A helical surface that mixes acidic and basic side chains with small hydrophobic patches poses a chemical problem: a binder has to cover the nonpolar groups without burying the neighbouring charges unpaired. The target here, an HTH merR-type domain-containing protein from the Terrabacteria group, presented such a surface to a nanobody (VHH).

Target sequence, possibly one domain of the protein: MDKNQPLYVISIAAELVGMHPQTLRLYERIGLIKPRRSERKTRLYSDEDIERLRKIQHLTQDLGVNLAGAEVILGMIGKLDTMRQEMEQEMEQMREEMEEEVRRIKQRFEGESVEEI

Starting nanobody: QVQLQESGGGLVQPGGSLRLSCAASGRTTNVLRSSWFRQAPGKEREFVAVANLITGKTFYADSVQGRFTVSRDDAKNTVYLQMNSLKPEDTAVYYCAINRELSPLSETTYWGQGTQVTVSS

The predicted pose of the binder on its target:
């Protein structure tokens, strides 16, 4: 159940975000979104694409950021998300290694306790 | 945290009808849209229907347009998919999903476990 699966044709995607389809085409052309293509080359927009379109709306309409600024901000958010994911993976790996070491220590002590009796 | 539970699936003859339910529990505020997807064996999951909960508009895949209808009961936090004139091609596991807005810059999708719909004589 991948948020990135192609889900919506351009007419539906445009309606979901309250934009004109030509605005979505412009955003693709300048690199703000990258929808997938079907085998018949139809543009398909995922839930992630919808979320990104709503972010662009917020930056441009609510905060007054122009499209060039919106691109920079979205890129920075993406880099921060990547860094956060990498840190979370490293912390989970450390936690798993610590749990395995505790398990090994417990197995040694359980063996020693039985033998010492 | 939001949990979704689909129900209403089953075996039905071609031309028959079923109503699927998707009950939401937990933190159900700020829902942007609710949707239905389906996945037949060996096929990719495909879009079926979506209700834009901000505007109230509904949209359907071409293959189900005119046969399926999405409705909602806000008091029960439940979304329905009414499926009429069912065909063998509608056989699939049906999933409901909701997208919640966490902030203007973030949303999260919650999925149900799915309910089987089988259309055969």
């Amino acid at each position: 159940m991948d948020k990135n699966q192609p889900l919506y044709v351009i007419s539906i995607a445009a309606e979901l975000v309250g934009m004109h389809p030509q605005t979505l085409r412009l955003y693709e052309r300048i690199g703000l979104i990258k929808p997938r293509r079907s085998e018949r080359k139809t543009r398909l927009y995922s839930d992630e694409d919808i979320e990104r379109l709503r972010k662009i709306q917020h930056l441009t309409q609510d905060l007054g950021v122009n499209l060039a600024g919106a691109e920079v901000i979205l890129g920075m958010i993406g880099k921060l998300d990547t860094m956060r994911q990498e840190m979370e993976q490293e912390m989970e790996q450390m936690r798993e290694e610590m749990e395995e070491e505790v398990r090994r220590i417990k197995q040694r002590f359980e063996g020693e306790s039985v033998e010492e009796i | 945290q939001v949990q979704l539970q689909e129900s209403g699936g089953g075996l039905v003859q071609p031309g028959g009808s079923l109503r699927l339910s998707c009950a939401a529990s937990g933190r159900t505020t700020n829902v942007l849209r609710s949707s239905w997807f389906r996945q037949a064996p060996g096929k990719e999951r495909e879009f079926v229907a979506v209700a834009n909960l901000i505007t109230g508009k509904t949209f359907y895949a071409d293959s189900v347009q005119g046969r399926f209808t999405v409705s909602r009961d806000d008091a029960k936090n439940t979304v329905y998919l009414q499926m009429n004139s069912l065909k063998p091609e509608d056989t699939a596991v049906y999933y409901c999903a909701i997208n919640r807005e966490l902030s203007p810059l973030s949303e999260t999708t919650y999925w149900g476990q799915g309910t089987q719909v089988t259309v055969s004589s």

All complexes were modelled, and all binding outcomes were predicted from them rather than measured. Numbering runs sequentially along each chain, not by an antibody scheme. Each round applied substitutions to the parent sequence, meaning the best design up to that point.

## Round 1: L105E

L105E, in CDR3, left predicted binding about the same. The leucine had rested against target K55 and H58, whereas glutamate only grazed those residues and target E51. It formed no salt bridge despite the nearby lysine. The starting design remained the parent sequence.

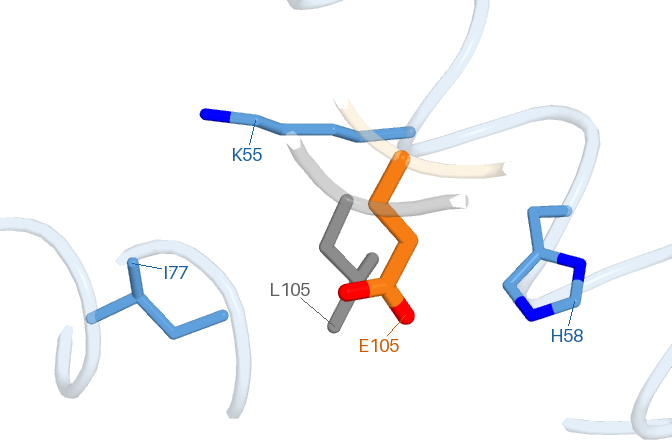
L105E, with the old side chain gray, the new one orange, and target K55, H58 and I77 blue. Dashes in these pictures mark polar contacts in a single prediction; the description keeps to bonds found in a majority of the models.

## Round 2: L32R, R33M

The CDR1 pair L32R and R33M was predicted to diminish binding sharply. Binder L32 had lain against target R54, while R33 formed a salt bridge with target D47 and touched I50. The variant could not be placed reliably. Removing that bridge and bringing a positive charge toward target R54 were both plausible causes.

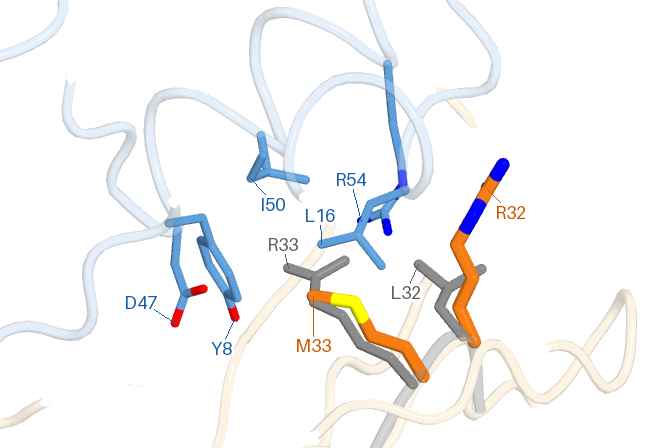
L32R and R33M near target D47, I50 and R54.

## Round 3: L53G, N99S, S103Y, E107N

Together, L53G in CDR2 and N99S, S103Y and E107N in CDR3 were predicted to boost binding. S99 hydrogen-bonded to target D47, which asparagine had only brushed, and Y103 reached target R84 where serine had no stable partner. N107 kept contact with target E51 without glutamate's like charge, but gave up a backbone hydrogen bond there and a salt bridge to target R54. Position 53 made no lasting contact either way.

The pose shifted: binder R33 gained a salt bridge to target E51, L32 moved from target R54 to E51, and K57 lost its bridge to target E15. No substitution could take sole credit, and all four entered the parent sequence.

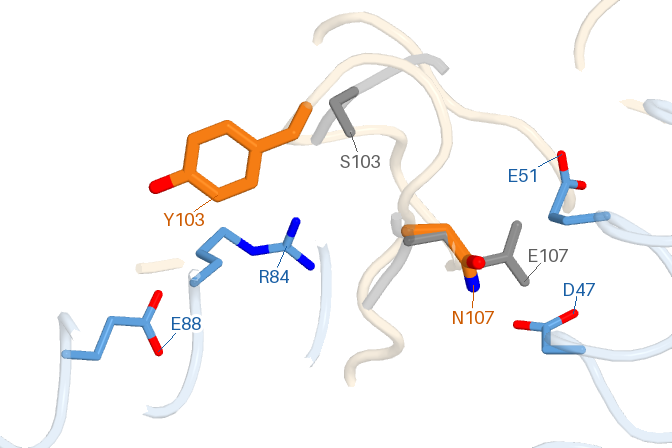
E107N and S103Y near target D47, E51, R84 and E88, with the old binder overlaid on the new pose.

## Round 4: R33K, I54V, F59K, L105F

Predicted binding was greatly diminished by R33K, I54V, F59K and L105F, and no dependable complex emerged. Binder R33 had bridged target D47 and E51, a span that lysine's smaller charged group might not cover. F59 had covered target E15 and L16, L105 had met target K55 and I77, and I54 had skimmed target R54, so the cause remained unresolved.

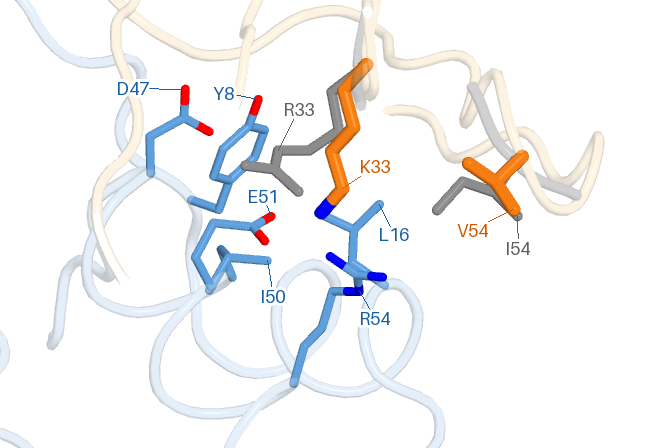
R33K and I54V overlaid on the parent pose, near target D47, E51 and R54.

## Round 5: S99N, Y103S, N107Q, T108S

Combining S99N, Y103S, N107Q and T108S was predicted to diminish binding. The reversions at 99 and 103 removed the hydrogen bond to target D47 and the contact with target R84, and binder R33 lost its bridge to target E51. Q107 added a backbone hydrogen bond to that glutamate, apparently too little to compensate. Position 108 stayed disengaged.

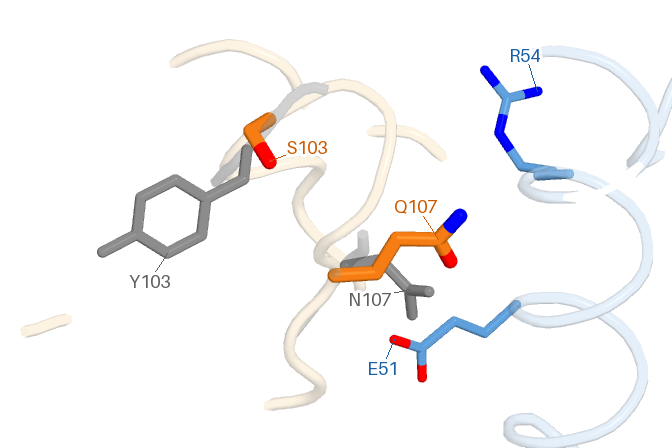
N107Q and Y103S with target E51 and R54, the old binder overlaid on the new pose.

## Round 6: L32S, S35L, I54W, S99N

L32S, S35L, I54W and S99N strongly diminished predicted binding and left the pose uncertain. The set shortened the side chain touching target E51 and removed the serine bonded to target D47. It also added bulk where binder S35 had grazed target P6 and Y8 and where I54 had grazed target R54, so crowding may have contributed.

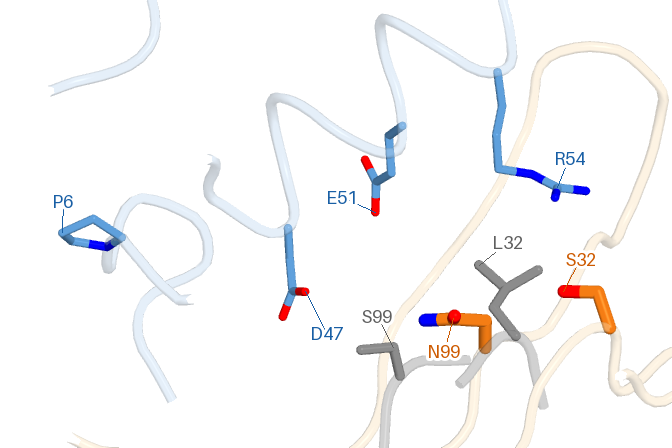
L32S and S99N near target P6, D47, E51 and R54.

## Round 7: L32I, S35D, N52I, S106G

With L32I, S35D, N52I and S106G, binding was predicted to diminish severely. Glycine removed the side chain of S106, a residue that had hydrogen-bonded to target R84, and aspartate may have put an unpaired charge beside target P6 and Y8. Without a credible complex, these effects could not be separated from those of the isoleucines.

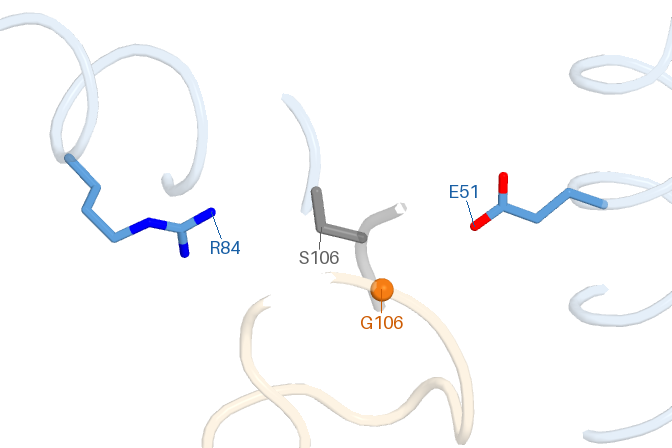
S106G beside target E51 and R84.

## Round 8: R33K, S106Y

R33K with S106Y was predicted to diminish binding heavily, and the nanobody found no settled position. Lysine kept the charge but lacked the broad guanidinium group that had engaged target D47 and E51. Tyrosine replaced the small serine bonded to target R84. Either change could have been responsible.

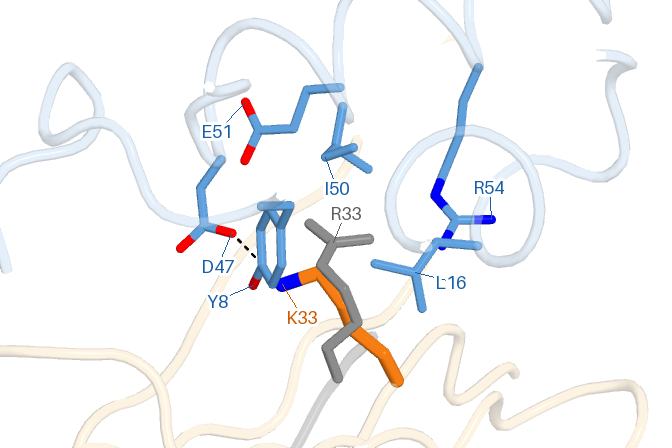
R33K among target Y8, L16, D47, I50, E51 and R54.

## Round 9: L32Y, L105W

The aromatic substitutions L32Y and L105W markedly diminished computed binding. Binder L32 had contacted target E51, and L105 had sat against target K55 and I77. Large rigid rings may have fitted these sites poorly, although the model was too uncertain to show a clash.

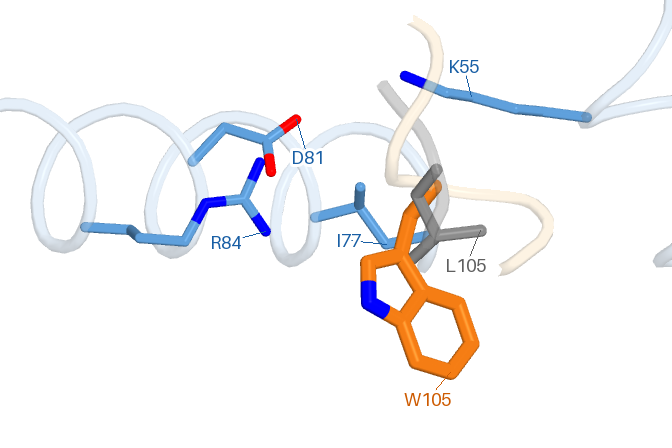
L105W near target K55, I77, D81 and R84.

## Round 10: R33H, V50M, Y103E, S106Q

R33H, V50M, Y103E and S106Q were predicted to diminish binding steeply, with no trustworthy pose. Histidine, shorter and mostly neutral, probably could not sustain the bridges to target D47 and E51. The other changes altered binder V50, which had touched target Y8 and L16, and the CDR3 residues facing target R84. The round 3 design remained the parent sequence.

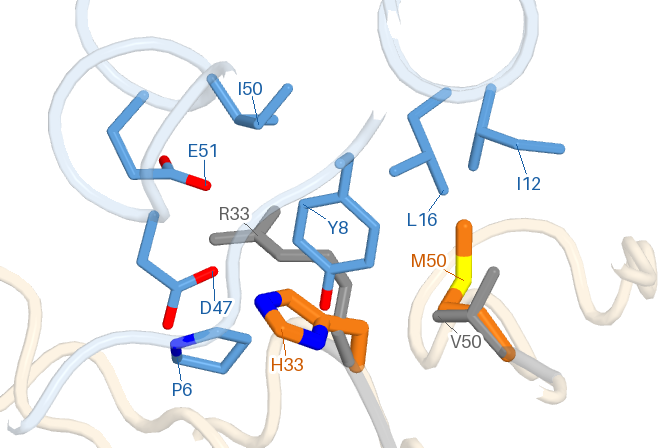
R33H and V50M overlaid on the parent pose, near target Y8, L16, D47 and E51.

## Round 11: N52D

On its own, N52D in CDR2 was predicted to boost binding. Asparagine had made only glancing contact with target L16, whereas the similarly sized aspartate formed a salt bridge with target R54. Binder R33 gained contact with target Y8 and also lay near target R54, so the new carboxylate may have eased repulsion between the arginines. D52 was carried forward.

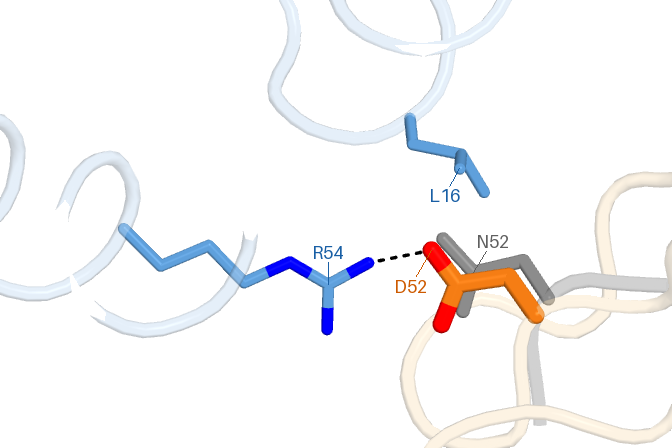
N52D beside target L16 and R54.

## Round 12: S35W, F59K

Modelled binding was greatly diminished by S35W and F59K. Tryptophan contacted target E15 and L16, the patch that binder F59 had covered, and hydrogen-bonded to the E15 backbone. K59 formed a salt bridge with the same glutamate. These attractive contacts belonged to a different pose, suggesting that the original arrangement could not accommodate the pair. Neither was kept.

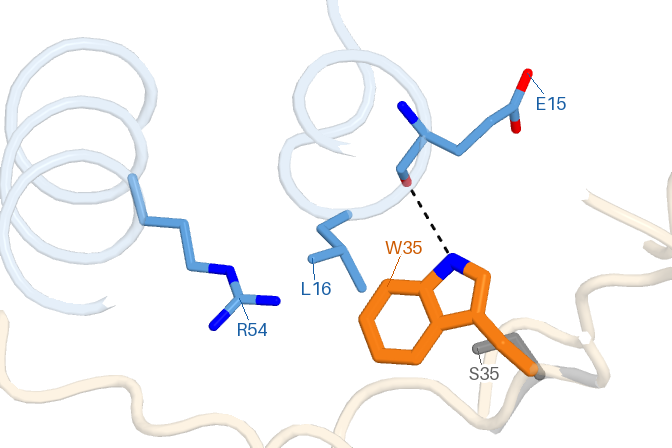
S35W near target E15, L16 and R54, with the old binder overlaid on the new pose.

## Round 13: L32Y, R33H, D52N, Y103S

The set L32Y, R33H, D52N and Y103S was predicted to diminish binding drastically. It removed the charged partners of target D47, E51 and R54, along with the tyrosine that lay against target R84 and hydrogen-bonded to E88. No reliable complex was obtained, consistent with several anchors weakening at once.

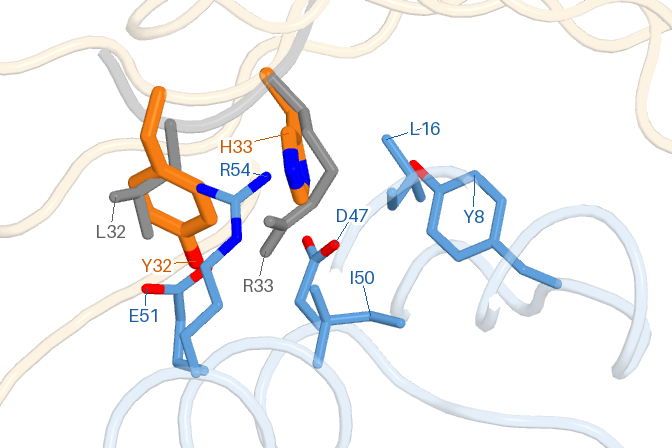
R33H and L32Y overlaid on the parent pose, near target D47, E51 and R54.

## Round 14: V50Y, L105M

V50Y and L105M sharply diminished predicted binding, leaving the placement unresolved. Binder V50 had fitted against target Y8 and L16, where tyrosine may have been too large. L105 had nestled among target E51, R52, K55 and I77, and methionine kept its nonpolar character but not its branched shape.

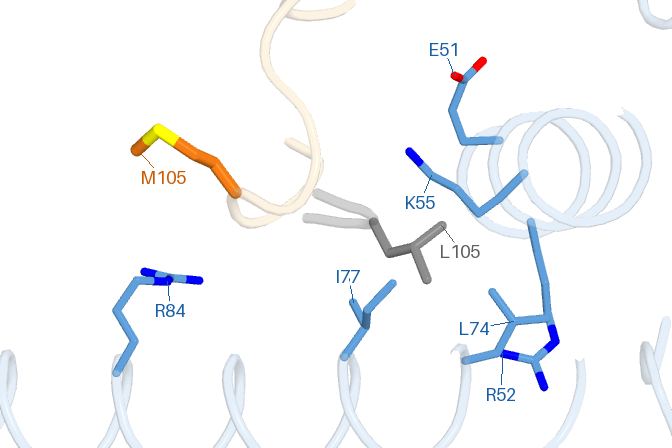
L105M overlaid on the parent pose, near target E51, R52, K55 and I77.

## Round 15: L32F, Y103F, S106G

Binding was predicted to diminish greatly with L32F, Y103F and S106G. F103, lacking the hydroxyl, lost both the hydrogen bond to target E88 and the contact with R84. G106 lost hydrogen bonds to target D81 and R84, while F32 left target E51 and only brushed D47. Polar groups seemed to help hold CDR3 against this helix, though the CDR1 change may also have mattered.

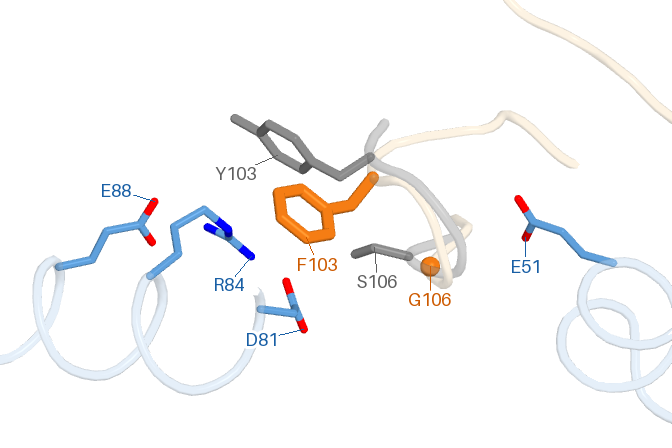
Y103F and S106G near target D81, R84 and E88.

## Round 16: F59L, S106R

F59L with S106R boosted predicted binding. In CDR2, leucine retained contact with target E15 and L16 and added I12. In CDR3, arginine exchanged serine's hydrogen bonds for a salt bridge to target D81, despite approaching the positive R84. Binder K57 also gained a hydrogen bond to the target E15 backbone, while T109 lost one to target D47. Better nonpolar fit, charge pairing or both could explain the gain, and both substitutions joined the parent sequence.

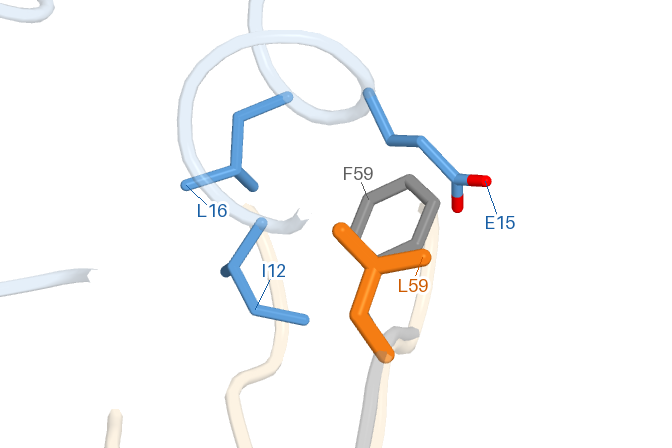
F59L beside target I12, E15 and L16.

## Round 17: I54P, T108K

I54P and T108K made no appreciable difference to predicted binding. Proline loosened the contact with target R54, and position 108 had no persistent partner before or after. The isoleucine contact therefore appeared dispensable, and the parent sequence was unchanged.

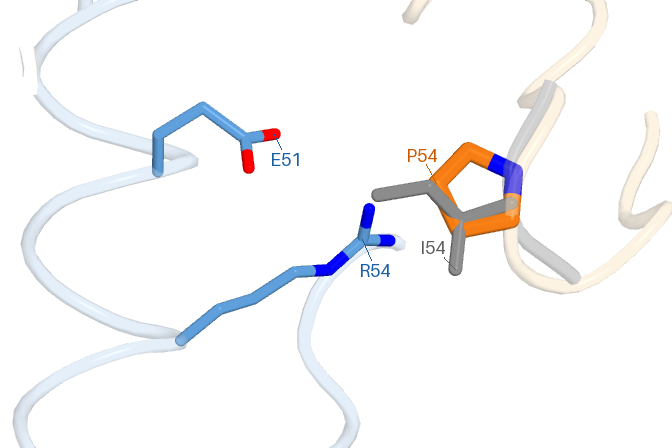
I54P near target E51 and R54.

## Round 18: I54P, E101P, P104D

I54P, E101P and P104D were predicted to boost binding. Where P104 had hardly reached target I77, D104 settled against it and made a backbone hydrogen bond to target D81, despite their like charges. Binder Y103 gained contact with target Q85 and E88, and L105 with target K55, although R106 lost its salt bridge.

P54 again only grazed target R54. P101, like the glutamate before it, had no stable contact, but may have stiffened the loop. Since I54P had been part of a neutral pair, the CDR3 changes were the likelier contributors. All three were carried forward.

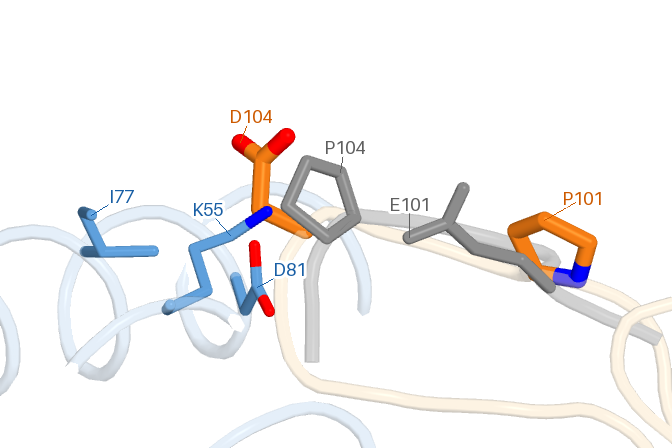
P104D and E101P with target K55, I77 and D81.

## Round 19: V50A, L59P, L105W, R106G

V50A, L59P, L105W and R106G were predicted to diminish binding severely, and no convincing pose remained. The CDR2 changes trimmed side chains covering target Y8, I12, E15 and L16. Tryptophan may have crowded target K55, L74 and I77, while glycine removed the arginine that hydrogen-bonded to target T82 and Q85. The set was not kept.

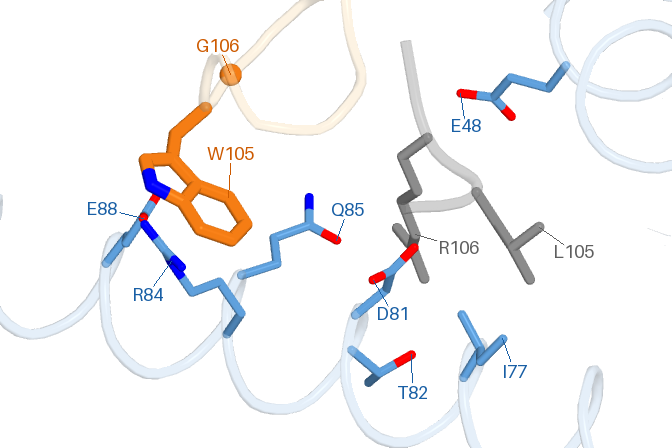
L105W and R106G overlaid on the parent pose, near target I77, D81, T82 and Q85.

## The resulting design

The round 18 design was the best overall, with predicted binding far above the start. It carried N52D, L53G, I54P, F59L, N99S, E101P, S103Y, P104D, S106R and E107N.

Final nanobody: QVQLQESGGGLVQPGGSLRLSCAASGRTTNVLRSSWFRQAPGKEREFVAVADGPTGKTLYADSVQGRFTVSRDDAKNTVYLQMNSLKPEDTAVYYCAISRPLYDLRNTTYWGQGTQVTVSS

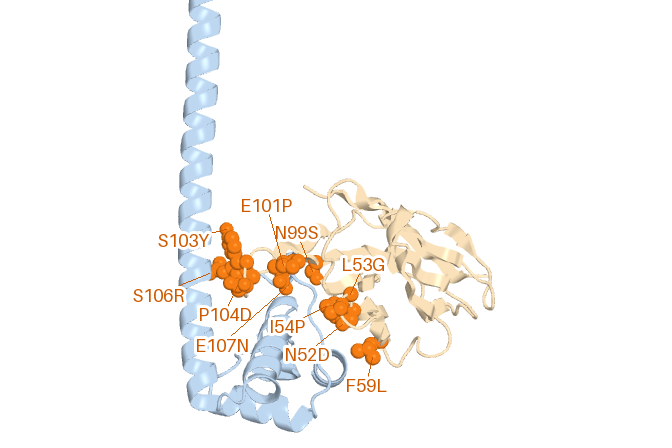
The final complex, with the target pale blue, the binder pale orange and the changed side chains as orange spheres.

The predictions favored complementary charges at the centre of the site: binder R33 for target D47 and E51, and binder D52 for target R54. N52D was the only gain isolated to one substitution. Nearby, the neutral polar S99 and N107 supplied hydrogen bonds to target D47.

The target patch of Y8, I12 and L16 was served by framework F47 and modest aliphatic side chains at binder 50 and 59. Along the target helix from L74 to E88, the predictions favored tyrosine at 103, aspartate with its backbone hydrogen bond at 104, leucine at 105, and a hydrogen-bonding serine or arginine at 106.

They disfavored every set that replaced binder L32 or R33, enlarged S35 or V50, put an aromatic ring at 105, or put glycine at 106. Those substitutions always came with others, so each is a reason for caution whose individual cost remained unknown.